Nanobody substitutions against a bacterial peptidase S24/S26A/S26B/S26C domain-containing protein

Target sequence: MRVNYSYFIKNIINNKDITVFSDENTTSMNPFIVGKVKLIVSNCRMSDLKIGDICVIIFDTGELVCHRIIFCSENQIVTKGDNGLHYDWATYKKDLVGKVKKIFYDSYYLDMENSRNCLLNIIMVVLSKLKITKKQYINLYQKIKNNIIFFLQKIITKLYKKSLIN

Starting nanobody: QVQLQESGGGLVQAGGSLRLSCAAAGRITSNWVFGWFRQAPGKEREFVGTMSLEDGSTYYADSVKGRFIISRDNAKNTVYLQMNSLKPEDTAVYYCAAIDGELRLGPNIIYWGQGTQVTVSS

Predicted structure:
């Protein structure tokens, strides 16, 4: 059945931050987001989003996806998983859940609105886009390149400013 | 497991009122969100409105704003849909639905009731 539960999600996030959880099976933002984390997601307008921001969106499958904004305009965004090889389909207002404001790990969190972290987000956009391929299959050269980029993403991830919980 | 049962449907004249009930059984906490949907013959199921159990906040489809009111009984796991100023185009099977407000990346389960028929005669 085609169930448009986006209206449920809109009520959940209406006028407040919400919590969205990941688990170990969610690898599309590796190495930036690895394992179980708690995402604090704020309702926002399309005009409040910028390149490098991380958002939660509803895919055409009905699944919630946490990906990085690669392109944005007044009425649409294009996202991509940091670990992915392809851009996502364009996202419009009806399928945007919100902007990821904080990412909680066990003992610390990342404030995604912190100025240092915002700068690092731009660097991550560049690294993420280098993984894109137009080919149906991935040759050895592409695999080696992607491993190097993945290593660089790990280094950049370690540079994000961590805030102590409490 | 959560089970939902709608009741209160029936036949009503245009301009009249009707109150639907959705009784929930199972483990439901304050972070859950309840919703009402409807499906008219030959049409797709459409959104009517939602209510968060946490703070009672509501959100309505434009077609029902100002006429329909979602409420709840704090002592019971029961959510209501008060339908006022009913029109023949409101004729549909009405479904209660619920989702755990503790959202996860990937799929999130929506629980559905069996539906209750509302018929608005002119």
């Amino acid at each position: 059945m085609r169930v448009n539960y986006s209206y449920f999600i809109k009520n959940i996030i209406n006028n407040k931050d919400i919590t969205v959880f990941s688990d170990e099976n969610t690898t599309s933002m590796n190495p930036f987001i690895v394992g179980k984390v708690k995402l604090i997601v704020s309702n926002c307008r399309m005009s409040d989003l910028k390149i490098g921001d991380i958002c939660v969106i509803i895919f055409d499958t009905g699944e919630l996806v946490c990906h990085r904004i690669i392109f944005c305009s007044e009425n649409q965004i294009v996202t991509k998983g940091d670990n992915g090889l392809h851009y996502d389909w364009a996202t419009y207002k009806k399928d945007l859940v919100g902007k990821v404001k904080k990412i909680f790990y066990d003992s610390y969190y990342l404030d995604m609105e912190n100025s240092r972290n915002c700068l690092l987000n731009i660097i991550m956009v560049v690294l993420s886009k280098l993984k894109i391929t137009k080919k149906q299959y991935i040759n050895l050269y592409q695999k080696i390149k992607n491993n190097i980029i993945f290593f660089l993403q790990k280094i950049i991830t370690k540079l994000y400013k961590k805030s102590l919980i409490n | 497991q959560v089970q939902l049962q709608e009741s209160g449907g029936g036949l009503v004249q245009a301009g009249g009122s009707l109150r639907l009930s959705c009784a929930a059984a199972g483990r439901i906490t304050s972070n859950w969100v309840f919703g009402w949907f409807r499906q008219a013959p030959g049409k797709e199921r459409e959104f009517v409105g939602t209510m968060s159990l946490e703070d009672g906040s509501t959100y309505y489809a434009d077609s029902v704003k100002g006429r329909f009111i979602i409420s709840r009984d704090n002592a019971k796991n029961t959510v209501y849909l008060q339908m006022n100023s009913l029109k023949p185009e409101d004729t549909a099977v009405y479904y209660c639905a619920a989702i755990d407000g503790e959202l996860r990346l990937g799929p999130n389960i929506i629980y559905w009731g069996q539906g209750t028929q509302v018929t608005v005669s002119s």

The site on the target combined an N-terminal helical face (including Tyr5, Tyr7, Phe8, Asn11 and Ile12), the adjoining loop residue Lys16, and strands around Phe21 and Leu64. The nanobody covered the helix with framework and CDR residues, while its CDR3 loop extended to the strands. Numbering is sequential along each chain and follows no antibody scheme. All structures and binding effects described here were computed, not measured. Each trial made one substitution in the working design, the best nanobody up to that point, and was compared with it.

Trial 1. Gly101Glu, in CDR3, left predicted binding about the same. The glycine had only grazed the target's Ile12 and Thr19, whereas the glutamate formed a salt bridge with its Lys16. However, the binder's Val33 and Thr50 stopped packing on the target's Phe8, and Thr50 lost its hydrogen bond to Asn11, which may have cancelled the gain. Gly101 stayed.

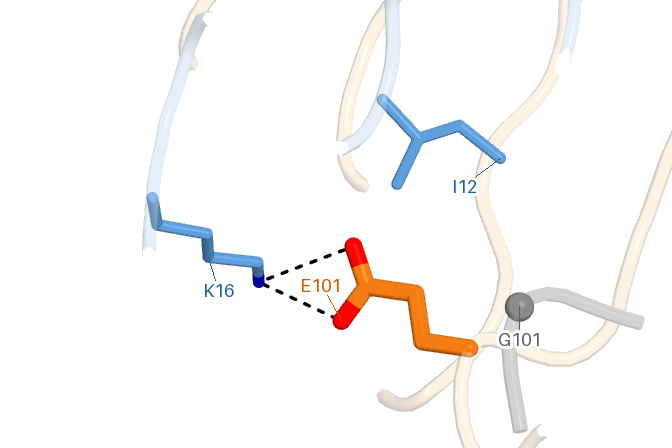
Gly101Glu near the target's Ile12 and Lys16, with the old side chain in gray, the new one in orange and target residues in blue. The close-ups each come from a single predicted structure, whose polar contacts are dashed; a bond that most other predictions lack is treated as absent in the text.

Trial 2. With Arg104Tyr, in CDR3, the modelled interface was essentially unchanged. The arginine had made little contact, and the tyrosine packed on the target's Phe21. This aromatic pairing was perhaps offset by contacts lost between CDR2 and the target's Lys10 and Asn11. Arg104 was retained.

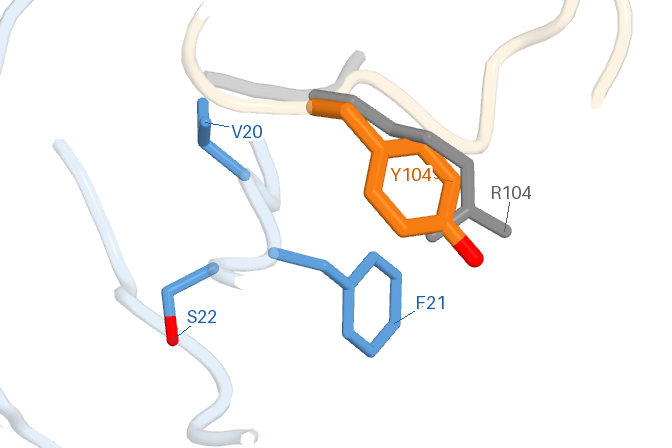
Arg104Tyr beside the target's Val20, Phe21 and Ser22.

Trial 3. Leu103Ile, in CDR3, was predicted to bind better. Like leucine, isoleucine packed on the target's Ile9 and Val20 and made a backbone hydrogen bond with Phe21, but it gave up Ile12 and Leu64. CDR2 also lost some contact with the target's Asn11, so the contacts do not explain the gain. Possibly the β-branched side chain favored the extended backbone needed to pair with a strand. Ile103 entered the working design.

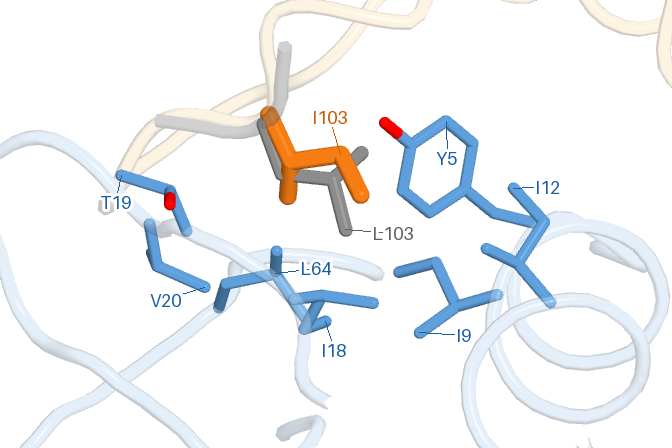
Leu103Ile among the target's Tyr5, Ile9, Ile12, Ile18, Thr19, Val20 and Leu64.

Trial 4. Tyr59Leu, in CDR2, improved the modelled interface. In the working design the tyrosine had packed only on the target's Asn11, while leucine packed on Lys10 as well. The binder's Thr50 regained its packing on Asn11, and Ser57 formed a hydrogen bond to the same residue. The smaller side chain may have let CDR2 settle against the helix. Leu59 was carried forward alongside Ile103.

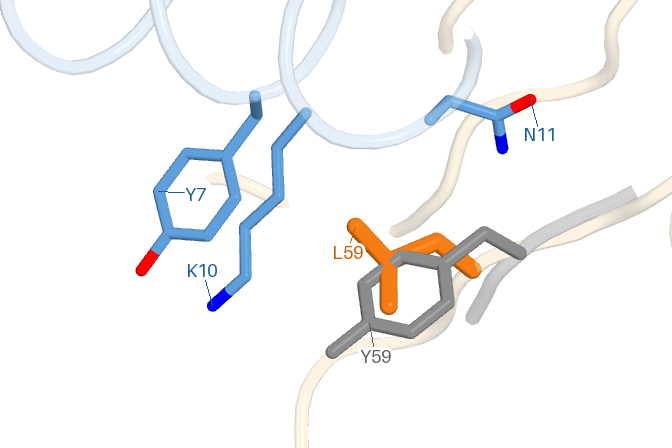
Tyr59Leu next to the target's Tyr7, Lys10 and Asn11.

Trial 5. The nanobody with Ile110Tyr, in CDR3, was predicted to bind far worse. Tyrosine kept the isoleucine's packing on the target's Tyr5 and Phe8, and added packing on Gly62 and a hydrogen bond to its backbone. But the binder's Ile99 and Asn108 both came away from Tyr5, suggesting that the large ring disturbed a closely fitted cluster. Ile110 stayed.

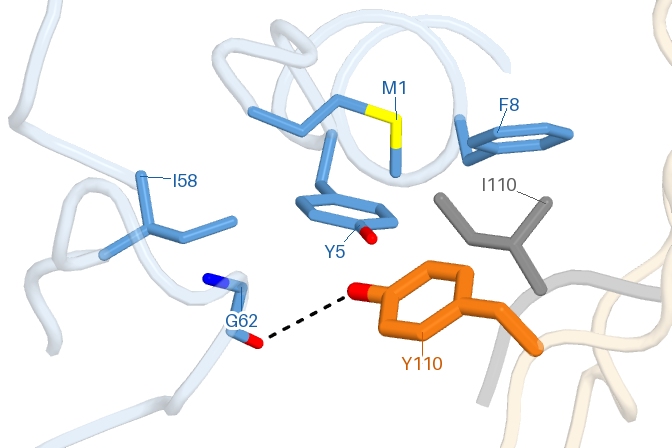
Ile110Tyr with the target's Met1, Tyr5, Phe8, Ile58 and Gly62.

Trial 6. Gly106Arg, in CDR3, made the modelled interface deteriorate. The backbone hydrogen bond with the target's Leu64 survived, and the long charged side chain found no partner of its own. No lost contact accounted for the result, though the loop may have depended on glycine's backbone freedom. The substitution was dropped.

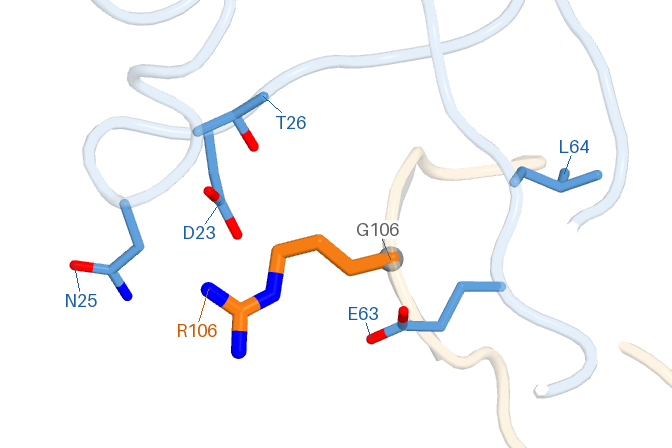
Gly106Arg near the target's Asp23, Asn25, Thr26, Glu63 and Leu64.

Trial 7. Predicted binding was far worse with Thr50Trp, in CDR2. Threonine had packed on the target's Phe8 and Asn11 and hydrogen-bonded to Asn11, whereas tryptophan packed only on Ile12. The binder also lost the links from Glu54 to the target's Lys16, Ser57 to Asn11 and Leu59 to Lys10. The indole was probably too bulky for CDR2 to keep its place on the helix. Thr50 was kept.

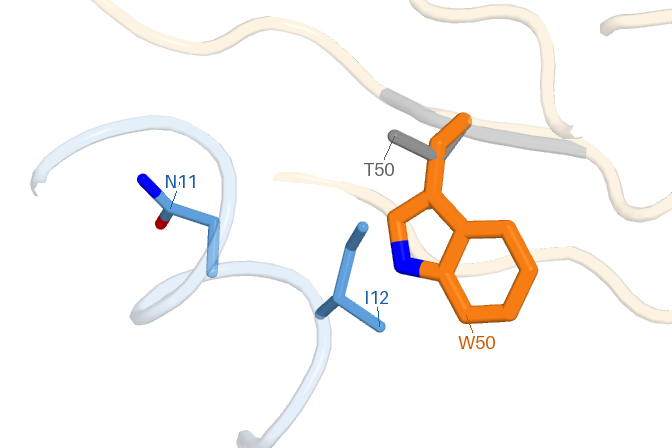
Thr50Trp by the target's Asn11 and Ile12, with the old binder laid onto the new pose.

Trial 8. Ala97Glu, at the base of CDR3, caused the modelled interface to deteriorate sharply. Glutamate packed on the target's Phe8, as alanine had, and added a hydrogen bond to Asn4, but the binder's Ile110 lost contact with Phe8. Placing a charge in this hydrophobic patch likely cost more than the hydrogen bond repaid. Ala97 remained.

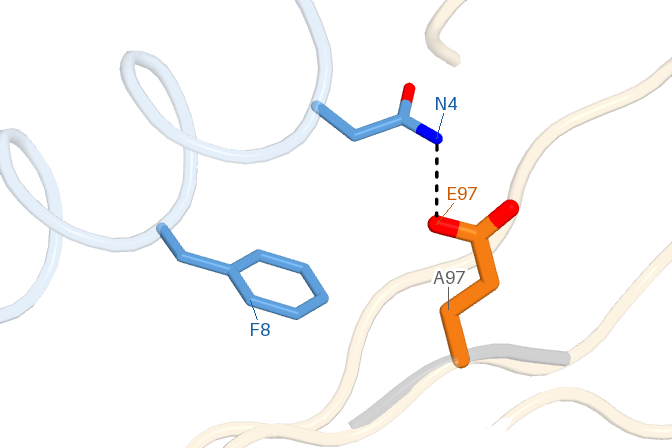
Ala97Glu beside the target's Asn4 and Phe8.

Trial 9. Gly35Ser, in CDR1, was predicted to bind worse. Serine packed on the target's Phe8, which glycine had scarcely reached. The binder's Thr50 meanwhile lost both its packing on Phe8 and its hydrogen bond to Asn11, and Leu59 left the target's Lys10. Even a small side chain seemed to crowd the space around the ring. Gly35 stayed.

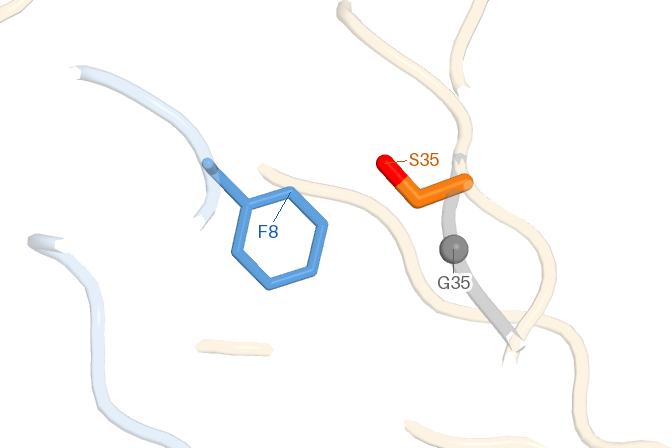
Gly35Ser next to the target's Phe8.

Trial 10. The modelled interface deteriorated with Gly106Met, in CDR3. Methionine only brushed the target's Asp23, Glu63 and Leu64, and the backbone hydrogen bond with Leu64 disappeared, although the binder's Leu105 gained packing on the target's Val56. Since arginine had kept that bond and also fared worse, the shared problem was probably the loss of glycine's small size or flexibility. Gly106 was retained.

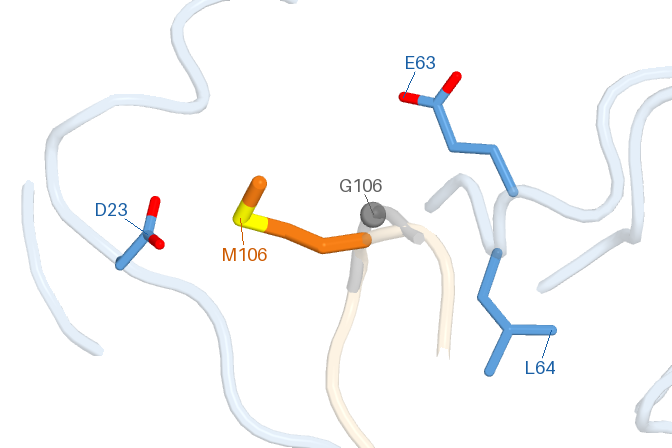
Gly106Met near the target's Asp23, Glu63 and Leu64.

Trial 11. Ile110Pro, in CDR3, was predicted to bind much worse. Proline packed on the target's Val3 and Tyr5 but no longer on Phe8, and its ring may have constrained the loop. Together with the tyrosine result, this suggested that isoleucine's particular shape suited the space by Tyr5 and Phe8. Ile110 was kept.

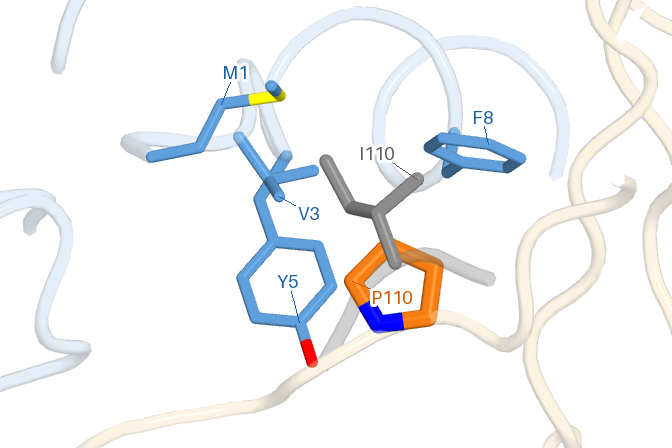
Ile110Pro with the target's Met1, Val3, Tyr5 and Phe8.

Trial 12. Ile99Leu, in CDR3, gave worse predicted binding. Isoleucine had packed on both Tyr5 and Phe8 of the target, but leucine reached only Phe8, and the binder's Leu59 lost the target's Lys10. The two side chains are equal in size, so the position of the branch probably mattered. Ile99 stayed.

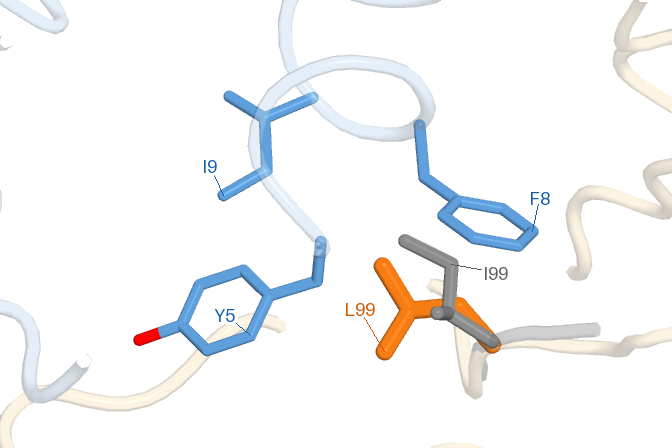
Ile99Leu beside the target's Tyr5, Phe8 and Ile9.

Trial 13. Pro107Asn, in CDR3, made no clear difference to the modelled interface. Proline had packed on the target's Glu63, while asparagine lay only loosely against Thr61, Gly62 and Glu63. That packing apparently contributed little. The working design kept Pro107.

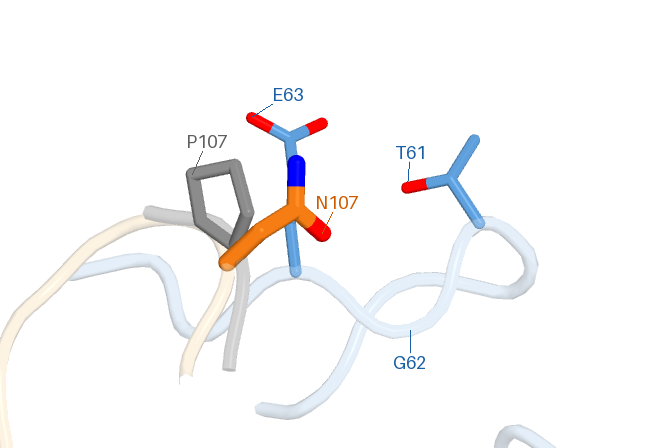
Pro107Asn near the target's Thr61, Gly62 and Glu63.

Trial 14. With Ser52Lys, in CDR2, the nanobody was predicted to bind worse. Serine had made only marginal contact with the target's Asn11, and lysine did little more with Asn11 and Ile12. The binder lost Glu54's salt bridge to the target's Lys16, Ser57's hydrogen bond to Asn11 and Leu59's packing on Lys10. A long, positive side chain near Lys16 may have pushed the loop away. The substitution was set aside.

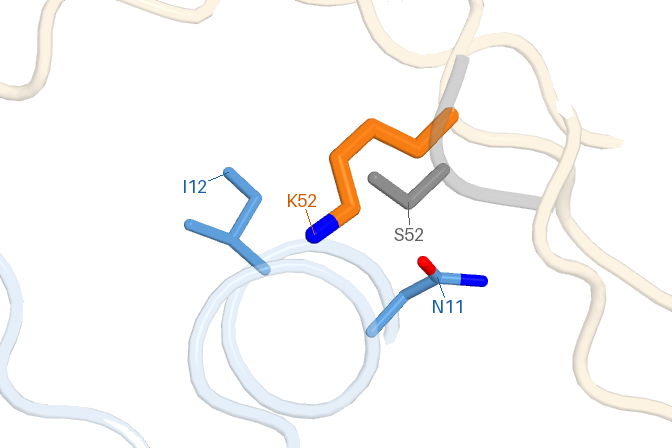
Ser52Lys by the target's Asn11 and Ile12.

Trial 15. Thr58His, in CDR2, left predicted binding about level. Both side chains lay at the fringe of the target's Asn11 and no other contact changed, consistent with a position on the interface margin. Thr58 remained.

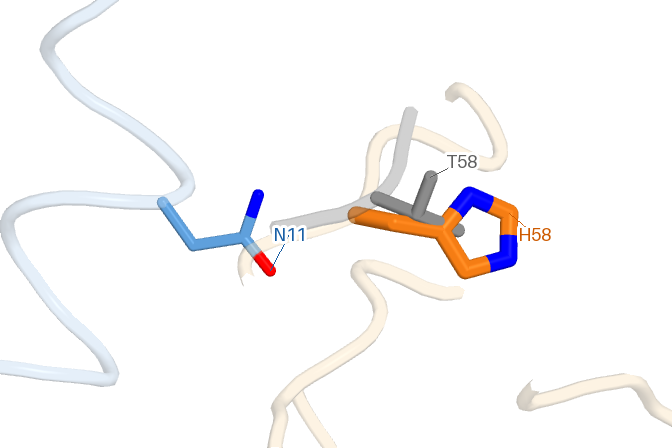
Thr58His near the target's Asn11.

Trial 16. Ser52Asp, in CDR2, greatly improved the modelled interface. Where serine had hardly engaged the target, aspartate made a backbone hydrogen bond to Asn11 and a salt bridge with Lys16. The binder's Glu54 kept its own bridge to that lysine, though Ala97 no longer packed on the target's Phe8. The contrast with Ser52Lys suggested that this position favored a short, negatively charged side chain. Asp52 joined the working design.

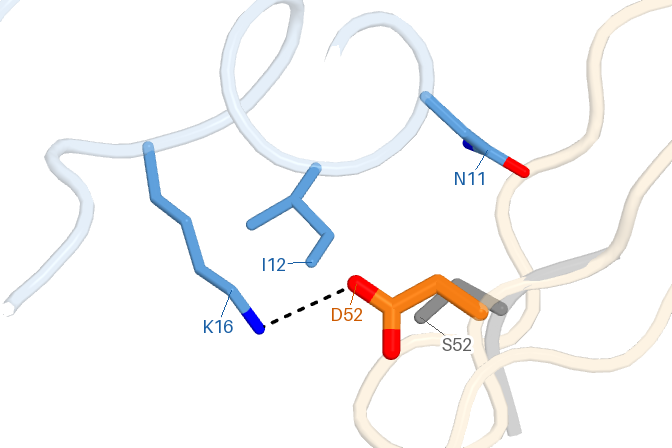
Ser52Asp with the target's Asn11, Ile12 and Lys16.

The best design overall carried Ser52Asp, Tyr59Leu and Leu103Ile. It was predicted to bind far better than the starting nanobody, and its interface was modelled with confidence.

Final nanobody: QVQLQESGGGLVQAGGSLRLSCAAAGRITSNWVFGWFRQAPGKEREFVGTMDLEDGSTLYADSVKGRFIISRDNAKNTVYLQMNSLKPEDTAVYYCAAIDGEIRLGPNIIYWGQGTQVTVSS

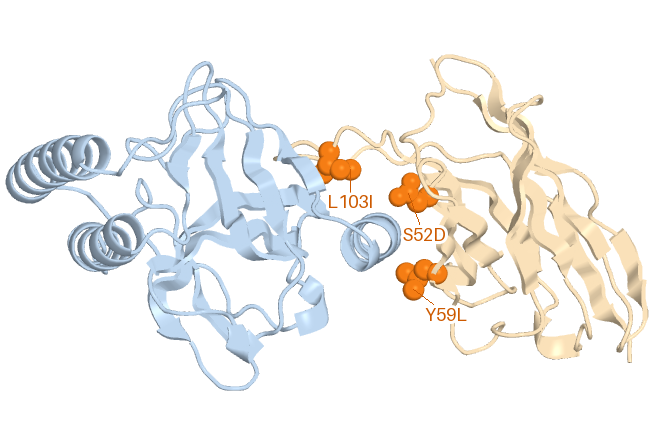
The whole final complex, with the target in pale blue, the binder in pale orange and the side chains that differ from the start as orange spheres.

Around the target's Tyr5 and Phe8, the predictions favored a close hydrophobic fit, supplied by the binder's Val33, Phe37, Ile99 and Ile110, with Gly35 and Ala97 kept small. At the target's Asn11 and Lys16, they favored compact polar and acidic side chains in CDR2: Thr50 and Ser57 for hydrogen bonds, Asp52 and Glu54 for salt bridges, and an aliphatic Leu59 packing alongside. Along the target's strands, they favored backbone pairing with Phe21 and Leu64, carried by the binder's β-branched Ile103, hydrophobic Leu105 and flexible Gly106.

The predictions disfavored bulk at binder position 50, lysine at 52, serine at 35, a charge at 97, either side chain tried at 106, and the replacements tried for Ile99 and Ile110. Positions 58, 101, 104 and 107 tolerated their substitutions without benefit. A new contact was not enough by itself, and the modelled target generally favored changes that left the packing on its Phe8 and the hydrogen bonding to its Asn11 largely intact.